# Editing a nanobody against shikimate kinase

The target is shikimate kinase from the TACK group: MRKNVVFIGFMAVGKTSVAKVVARRLGKEYVSTDELIVSKVNKSVSRIFEDEGEAFFRQLEREVVKETSQMRNVVIDCGGGVILCEENVKALKSNGIIFFLYATPETIFERGLNELGARPLLGNTFTIEDVKRLLARRMPLYLDAADYIVDTTECSVEVVADKIVNVLKGDGIL

The starting nanobody, numbered sequentially like the target: DVQLQASGGGSVQAGGSLRLSCVASQNEVIKEFLGWYRQVPGSQRERVALIFEWLIGYAGSVEGRFTISRDNAKNSIYLQMNNLKPEDSAVYYCRALRFPGYWGQGTQVTVSS

Computed backbone of the complex, before any changes:
């Protein structure tokens, strides 16, 4: 199987850690769309939003997704908003298998507190209701895009990676 | 192993109603129901209604006409479809988180004009 392995999901679900472990276990290169965007303009994601706005960030994201979706034998770790553009989802599906990594809003909130300052969407005084509201806006898009959904709520990175590798092997994708 | 059993389809005149049911074979799946999807031959499956944790949502084309609900005691979700239109004709599938690539058998809904 030559398909890419694609990870989508909200912040604080362990997506980057899982993606790196899966890439290592499968002998695939790890690629982060957000890191490529940052490299492309030499600005952090937060700075891009501040200086240029979300629309510009989404334009860069579409370009990077188009490029990375055409790579071979990679694990693509996508930004939390990648599913906001249908073109991105179509490109990722054309040559990849999409895993949506999910965690409960309670878990996302708890982990997000430990990662304060990492994401601009939550701010300094966020609540679990803020997490639920933002996730609710995106959940239908994650669910529609995903080929597979993995609940990370009470699982270690290694357990989640095992589930993903087992799914890929069991379905004959590897 | 979990099986999802979708039922309640059939033929109905435009403006009519149908109620679809989806029953899971294991009780721990009730929290893992995702909702209802439908597929017209030659097209991709599309989401009709979502039920996931605290979230309920509908496709714009069915909002106000369809209602999704859950019955934990019966380990089931339902889709009440009112004011059916010919464009609602499709095979309807329920979906669960535990087996996201497994759709189960669908139930055919046919709406004649």
């Amino acid at each position: 199987m030559r398909k890419n392995v694609v990870f989508i999901g909200f912040m604080a679900v362990g997506k980057t850690s899982v993606a790196k472990v899966v890439a290592r276990r499968l002998g695939k290169e790890y690629v982060s769309t957000d890191e490529l965007i940052v490299s492309k303009v030499n600005k952090s994601v937060s700075r891009i939003f501040e200086d240029e706005g979300e629309a510009f960030f989404r334009q860069l994201e579409r370009e990077v997704v188009k490029e990375t979706s055409q790579m071979r034998n990679v694990v693509i770790d996508c930004g939390g908003g990648v599913i906001l553009c249908e073109e991105n989802v179509k490109a990722l599906k054309s040559n990849g298998i999409i895993f949506f990594l999910y965690a409960t809003p309670e878990t996302i909130f708890e982990r997000g507190l430990n990662e304060l300052g990492a994401r601009p969407l939550l701010g300094n005084t966020f609540t679990i209701e803020d997490v639920k509201r933002l996730l609710a806006r995106r959940m239908p898009l994650y669910l529609d895009a995903a080929d597979y959904i993995v609940d990370t709520t009470e699982c270690s990175v290694e357990v989640v990676a095992d589930k993903i590798v087992n799914v890929l092997k069991g379905d004959g994708i590897l | 192993d979990v099986q999802l059993q979708a039922s309640g389809g059939g033929s109905v005149q435009a403006g009519g109603s149908l109620r679809l049911s989806c029953v899971a074979s294991q009780n721990e799946v009730i929290k893992e129901f995702l909702g209802w999807y439908r597929q017209v031959p030659g097209s991709q499956r599309e989401r009709v209604a979502l039920i996931f944790e605290w979230l309920i949502g509908y496709a714009g084309s069915v909002e106000g006409r369809f209602t999704i609900s859950r019955d934990n005691a019966k380990n089931s979700i339902y889709l009440q479809m009112n004011n059916l239109k010919p464009e609602d004709s499709a095979v309807y599938y329920c979906r669960a988180l535990r087996f996201p690539g497994y759709w189960g058998q669908g139930t055919q809904v046919t709406v004649s004009s």

All structures and binding effects here are computed predictions, untested by experiment.

## Round 1: L50R, L55Q, P100L

In the binder's CDR2, Leu50 touches the target's Pro140 and Leu143, and Leu55 its Ala136 and Met139. CDR3's Pro100 rests on target Tyr148. Would these edits hurt the binder's grip?

Prediction: Yes, binding weakens, and the start stays. No reliable pose emerges, though polar side chains plausibly suit this hydrophobic patch poorly.

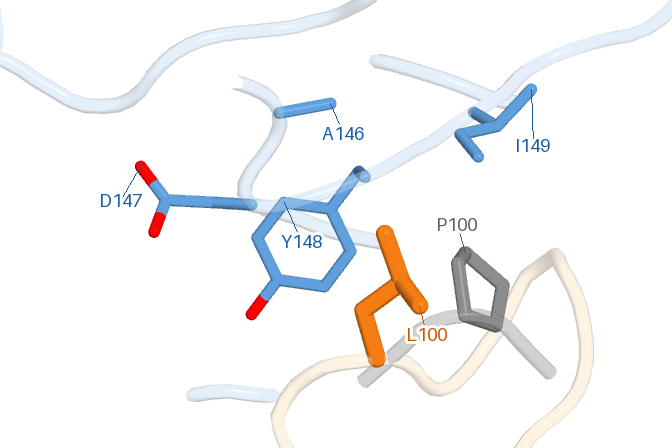
P100L near target Ala146 to Ile149, with the old side chain gray, the new orange and the target blue. In every panel, a dashed line is a polar contact in that particular model; the description keeps to bonds found in a majority of the models.

## Round 2: L55I, R95W, L97S

Binder Leu55 lies against target Ala136 and Met139. In CDR3, Arg95 grazes the target's Leu143 and Ala146, and Leu97 its Ile149. Would skipping this variant mean missing a better binder?

Prediction: No, drop it; binding declines. The pose is again too uncertain to show why.

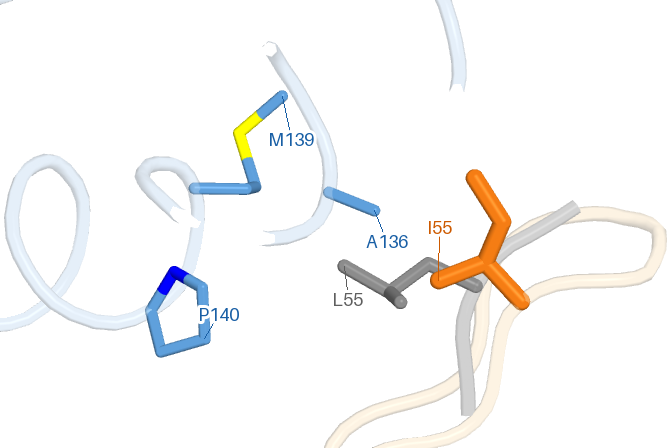
L55I, overlaid on the earlier pose, near target Ala136, Met139 and Pro140.

## Round 3: F52E, P100F, G101R

Binder Phe52, in CDR2, contacts target Tyr102 and Met139. Pro100 meets the target's Tyr148, while neighboring Gly101 has no stable partner. With these edits, which way would binding move?

Prediction: Probably nowhere, so the start stays. Glu52 only brushes target Tyr102, but binder Phe100 covers target Ala146 to Ile149, and Arg101 forms a salt bridge with the target's Asp147. Gains in CDR3 may offset the lost ring.

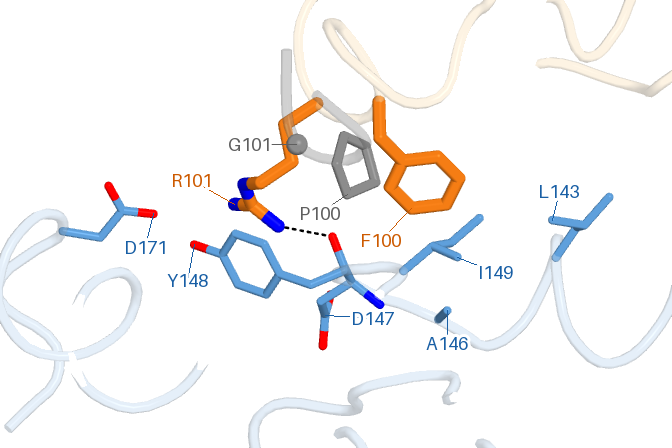
P100F and G101R near target Ala146 to Ile149.

## Round 4: L97F

Binder Leu97 just reaches target Ile149. Where does this variant land relative to the best design so far?

Prediction: Above it, and L97F is kept. Phe97 packs against the target's Leu143 and Ile149, so the larger ring probably fills hydrophobic space that leucine leaves open.

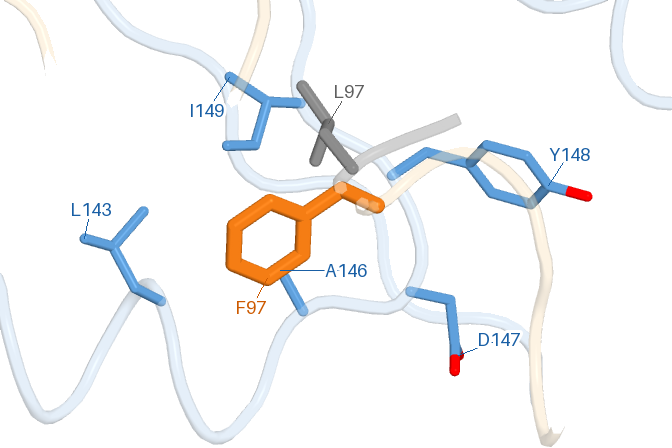
L97F near target Leu143 and Ile149, with the old binder overlaid on the new pose.

## Round 5: F99G, P100R

In CDR3, Phe99 has no lasting contact, and Pro100 leans on target Tyr148. Would these edits loosen the grip?

Prediction: No, binding improves greatly, and both carry forward. Arg100 keeps the Tyr148 contact, while binder Gly99 and Gly101 form backbone-to-backbone hydrogen bonds with target Ile149 and Asp147, respectively. Together, the edits may free the loop to lie along the target's strand.

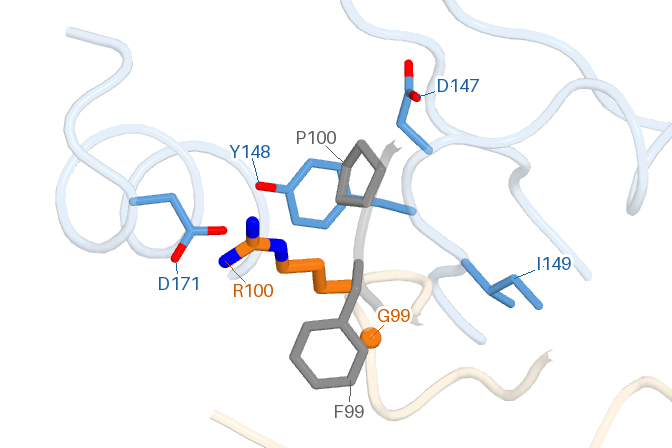
F99G and P100R near target Asp147 to Ile149, with the old binder overlaid on the new pose.

## Round 6: E53K, G57D, R98K

CDR2's Glu53 touches target Tyr102; Gly57 in CDR2 and Arg98 in CDR3 have no steady partners. Would passing over this variant cost us a better binder?

Prediction: Yes, it binds better, so all three stay. Lys53 retains Tyr102 and forms a salt bridge with target Asp151, plausibly a better charge match than glutamate. Binder Asp57 meets target Pro140, Arg100 pairs with target Asp171, and Lys98 stays unengaged. The credit cannot be divided.

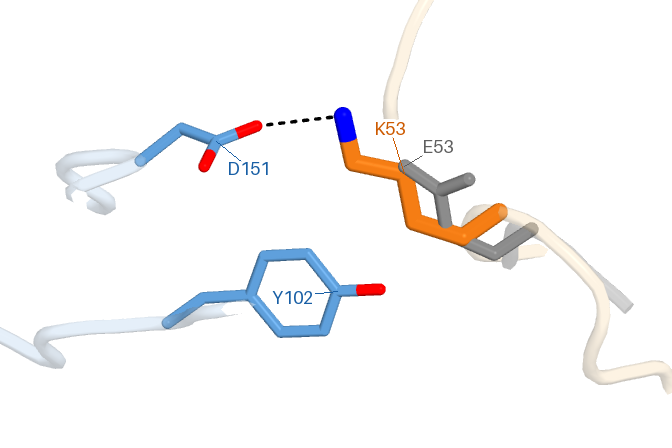
E53K near target Tyr102 and Asp151.

## Round 7: E32Q, G101K

CDR1's Glu32 makes no steady contact, while Gly101 bonds to the backbone of target Asp147. If the best design so far acquires these edits, where does binding go?

Prediction: Downward, most likely; neither is kept. Gln32 finds no partner. Lys101 trades the Asp147 bond for hydrogen bonds to the target's backbone at Leu143, Asp144 and Ala146. Binder Arg95 loses its bond to Leu143, and framework Tyr37 its bond to Asp144, which may outweigh the gains.

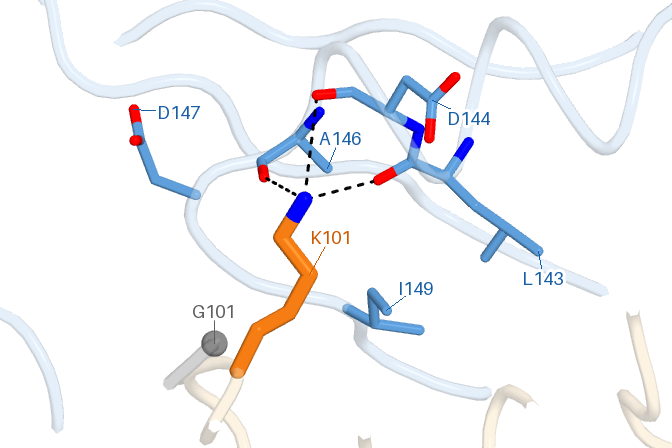
G101K near target Leu143, Asp144, Ala146 and Asp147.

## Round 8: E32Q, W54S, G101K

The previous pair is joined by an edit at CDR2's Trp54, which spans target Pro105, Lys132, Leu135 and Ala136. Where does this variant rank?

Prediction: Far below the best design so far, which stands. Ser54 holds none of those contacts. Only W54S separates this from round 7, so the steeper fall probably reflects losing tryptophan's broad surface.

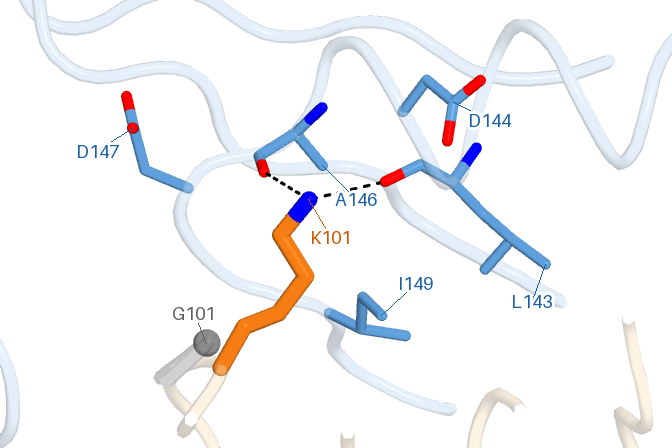
G101K beside target Leu143, Ala146 and Ile149.

## Round 9: F52D

Binder Phe52 now sits among target Phe100, Tyr102, Met139, Leu143 and Ile149. Would aspartate hurt the grip?

Prediction: Yes, binding weakens, so Phe52 stays. Asp52 merely grazes target Tyr102, and binder Lys53 loses its salt bridge. The binder's Phe33 takes over some contacts, but apparently cannot make up for a small, charged residue at this hydrophobic site.

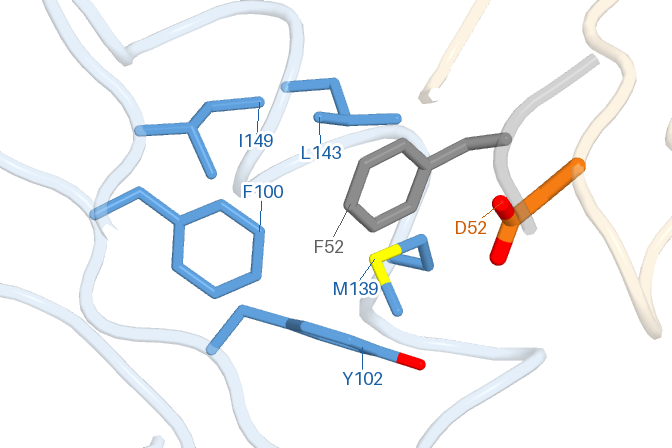
F52D near target Phe100, Tyr102, Met139, Leu143 and Ile149.

## Round 10: R95E, F97Y, R100S

Binder Arg95 bonds to the backbone of target Leu143 and Ala146. Phe97 contacts the target's Ala146, Tyr148 and Ile149, and Arg100 its Tyr148 and Asp171. Would discarding this variant mean missing a better binder?

Prediction: No, drop it; binding falls sharply. Glu95 and Tyr97 lose steady contact, and Ser100 scarcely reaches Tyr148. Glutamate cannot donate arginine's hydrogen bonds and serine cannot supply its charge, though no single edit can be blamed.

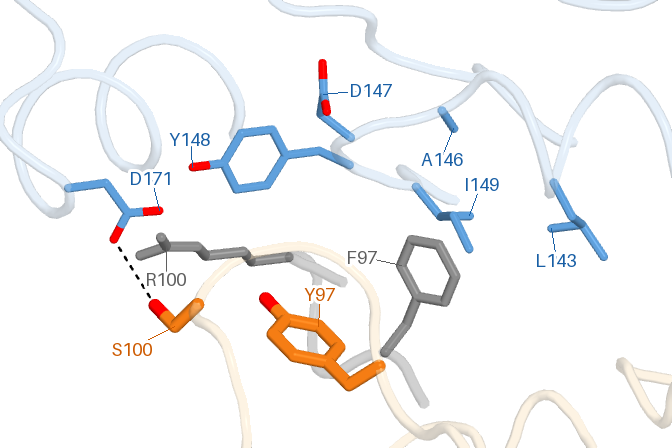
F97Y and R100S near target Ala146, Tyr148, Ile149 and Asp171.

## Round 11: G99K

Binder Gly99 pairs its backbone with that of target Ile149. Which way would lysine move binding?

Prediction: Downward, most likely, so Gly99 remains. Lys99 gains a salt bridge with target Asp171, but binder Arg100 loses its own, and the backbone bond disappears. Phenylalanine also lacked that bond, suggesting glycine allows the close approach.

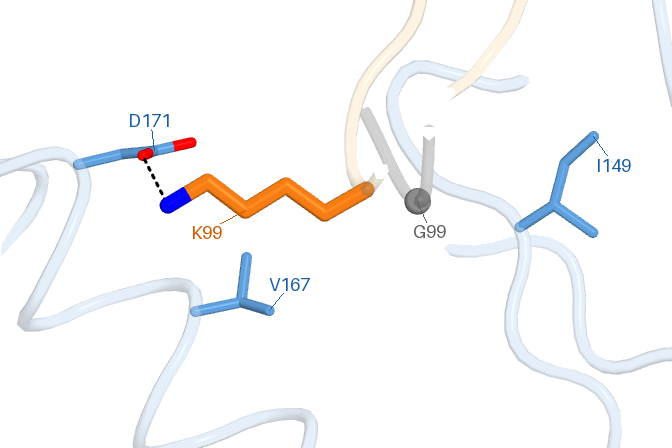
G99K near target Ile149, Val167 and Asp171.

## Round 12: K53V

Binder Lys53 touches target Tyr102 and pairs with Asp151. Where does valine land against the best design so far?

Prediction: Below it, and Lys53 stays. Val53 keeps neither contact, probably because it lacks both reach and positive charge.

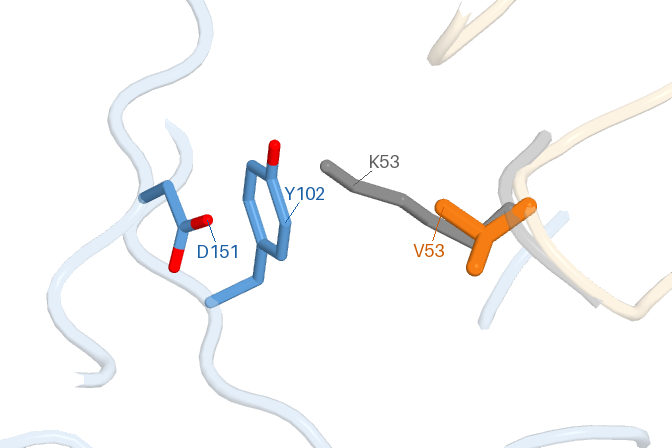
K53V near target Tyr102 and Asp151.

## Round 13: W54S, G101K

Binder Trp54 covers target Pro105, Lys132, Leu135 and Ala136, and Gly101 bonds to target Asp147. With Glu32 intact, would these edits hurt the grip?

Prediction: Yes, binding weakens greatly, and both are set aside. Ser54 again loses contact, while Lys101 takes over the target backbone sites held by binder Arg95. The large loss evidently does not require E32Q.

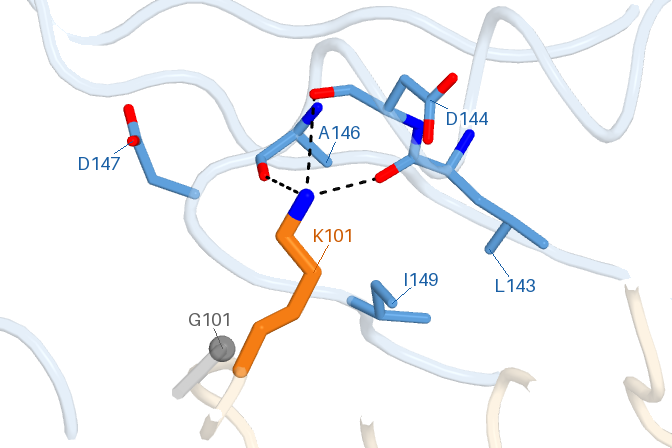
G101K alongside target Leu143, Asp144, Ala146 and Ile149.

## Round 14: L50P

Binder Leu50 rests against target Pro140 and Leu143. Would leaving this edit out forfeit a better binder?

Prediction: No, leave it out; binding drops steeply. Pro50 holds neither contact, and binder Tyr37 and Leu55 lose target Asp144 and Pro140, respectively. Proline may distort the backbone as well as remove packing.

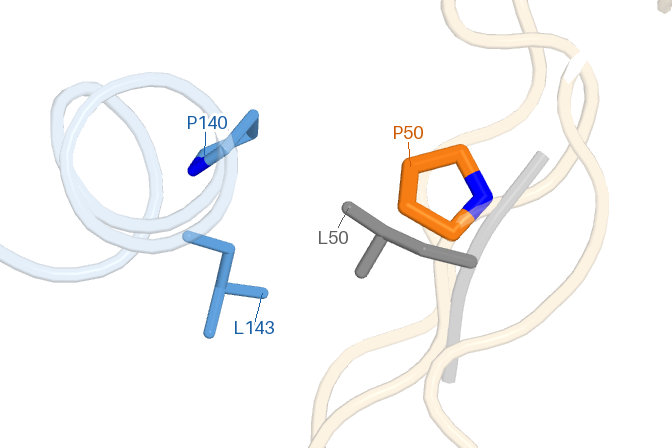
L50P near target Pro140 and Leu143.

## Round 15: F33S, L34I, G101K

In CDR1, Phe33 touches target Leu143, and Leu34 has no steady contact. Gly101 bonds to target Asp147. Which direction would binding take with these edits?

Prediction: Upward, most likely, and all three are kept. Ser33 only skims target Leu143 and Ile149, and Ile34 stays unengaged, but binder Glu32 gains contact with Ile149, and Phe97 with Leu143.

Lys101 bonds to the target's backbone at Leu143, Asp144 and Ala146, this time preserving the Asp147 bond. Binder Arg95's hydrogen bonds and Arg100's salt bridge are lost, and Lys101 sits near the like-charged target Lys93. The CDR1 edits may let the loops settle differently, but none of the three is tested alone.

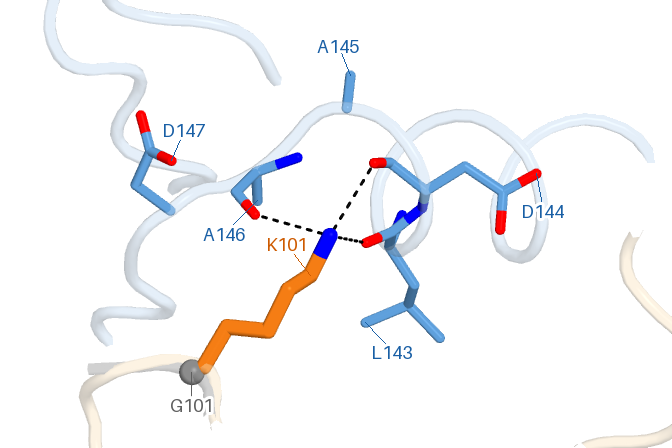
G101K near target Leu143 to Asp147.

## What this target wants

The best design overall comes from round 15, with a confidently modeled interface and far better predicted binding than the start: DVQLQASGGGSVQAGGSLRLSCVASQNEVIKESIGWYRQVPGSQRERVALIFKWLIDYAGSVEGRFTISRDNAKNSIYLQMNNLKPEDSAVYYCRAFKGRKYWGQGTQVTVSS

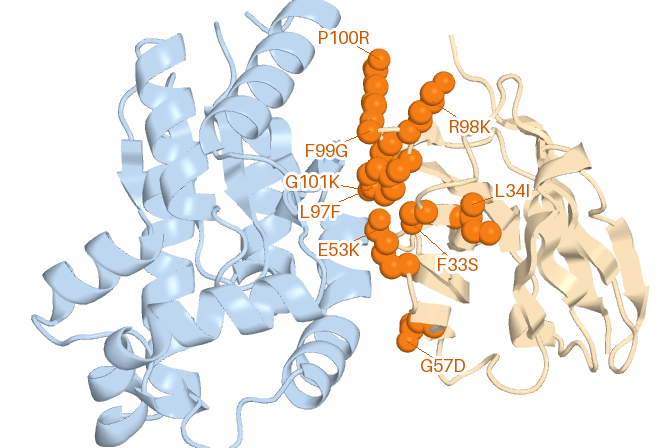
The final complex, with the target pale blue, the binder pale orange and side chains that differ from the start as orange spheres.

The predictions favor a hydrophobic core of binder residues: Leu50 and Leu55 against the target's helix around Pro140, Phe52 between its Tyr102 and Met139, Trp54 over its Pro105 and Leu135, and Phe97 on its Leu143 and Ile149.

Around that core, they favor binder Lys53 opposite target Asp151, and retain framework Tyr37 and Arg47 at target Asp144. In CDR3, Gly99 permits backbone pairing with the target's strand, and Arg100 lies on its Tyr148. Lys101 helps form the best design, but variants carrying it without the edits at 33 and 34 fare worse.

The modeled outcomes argue against proline at binder position 50, aspartate at 52, valine at 53, serine at 54, and a bulky side chain at 99.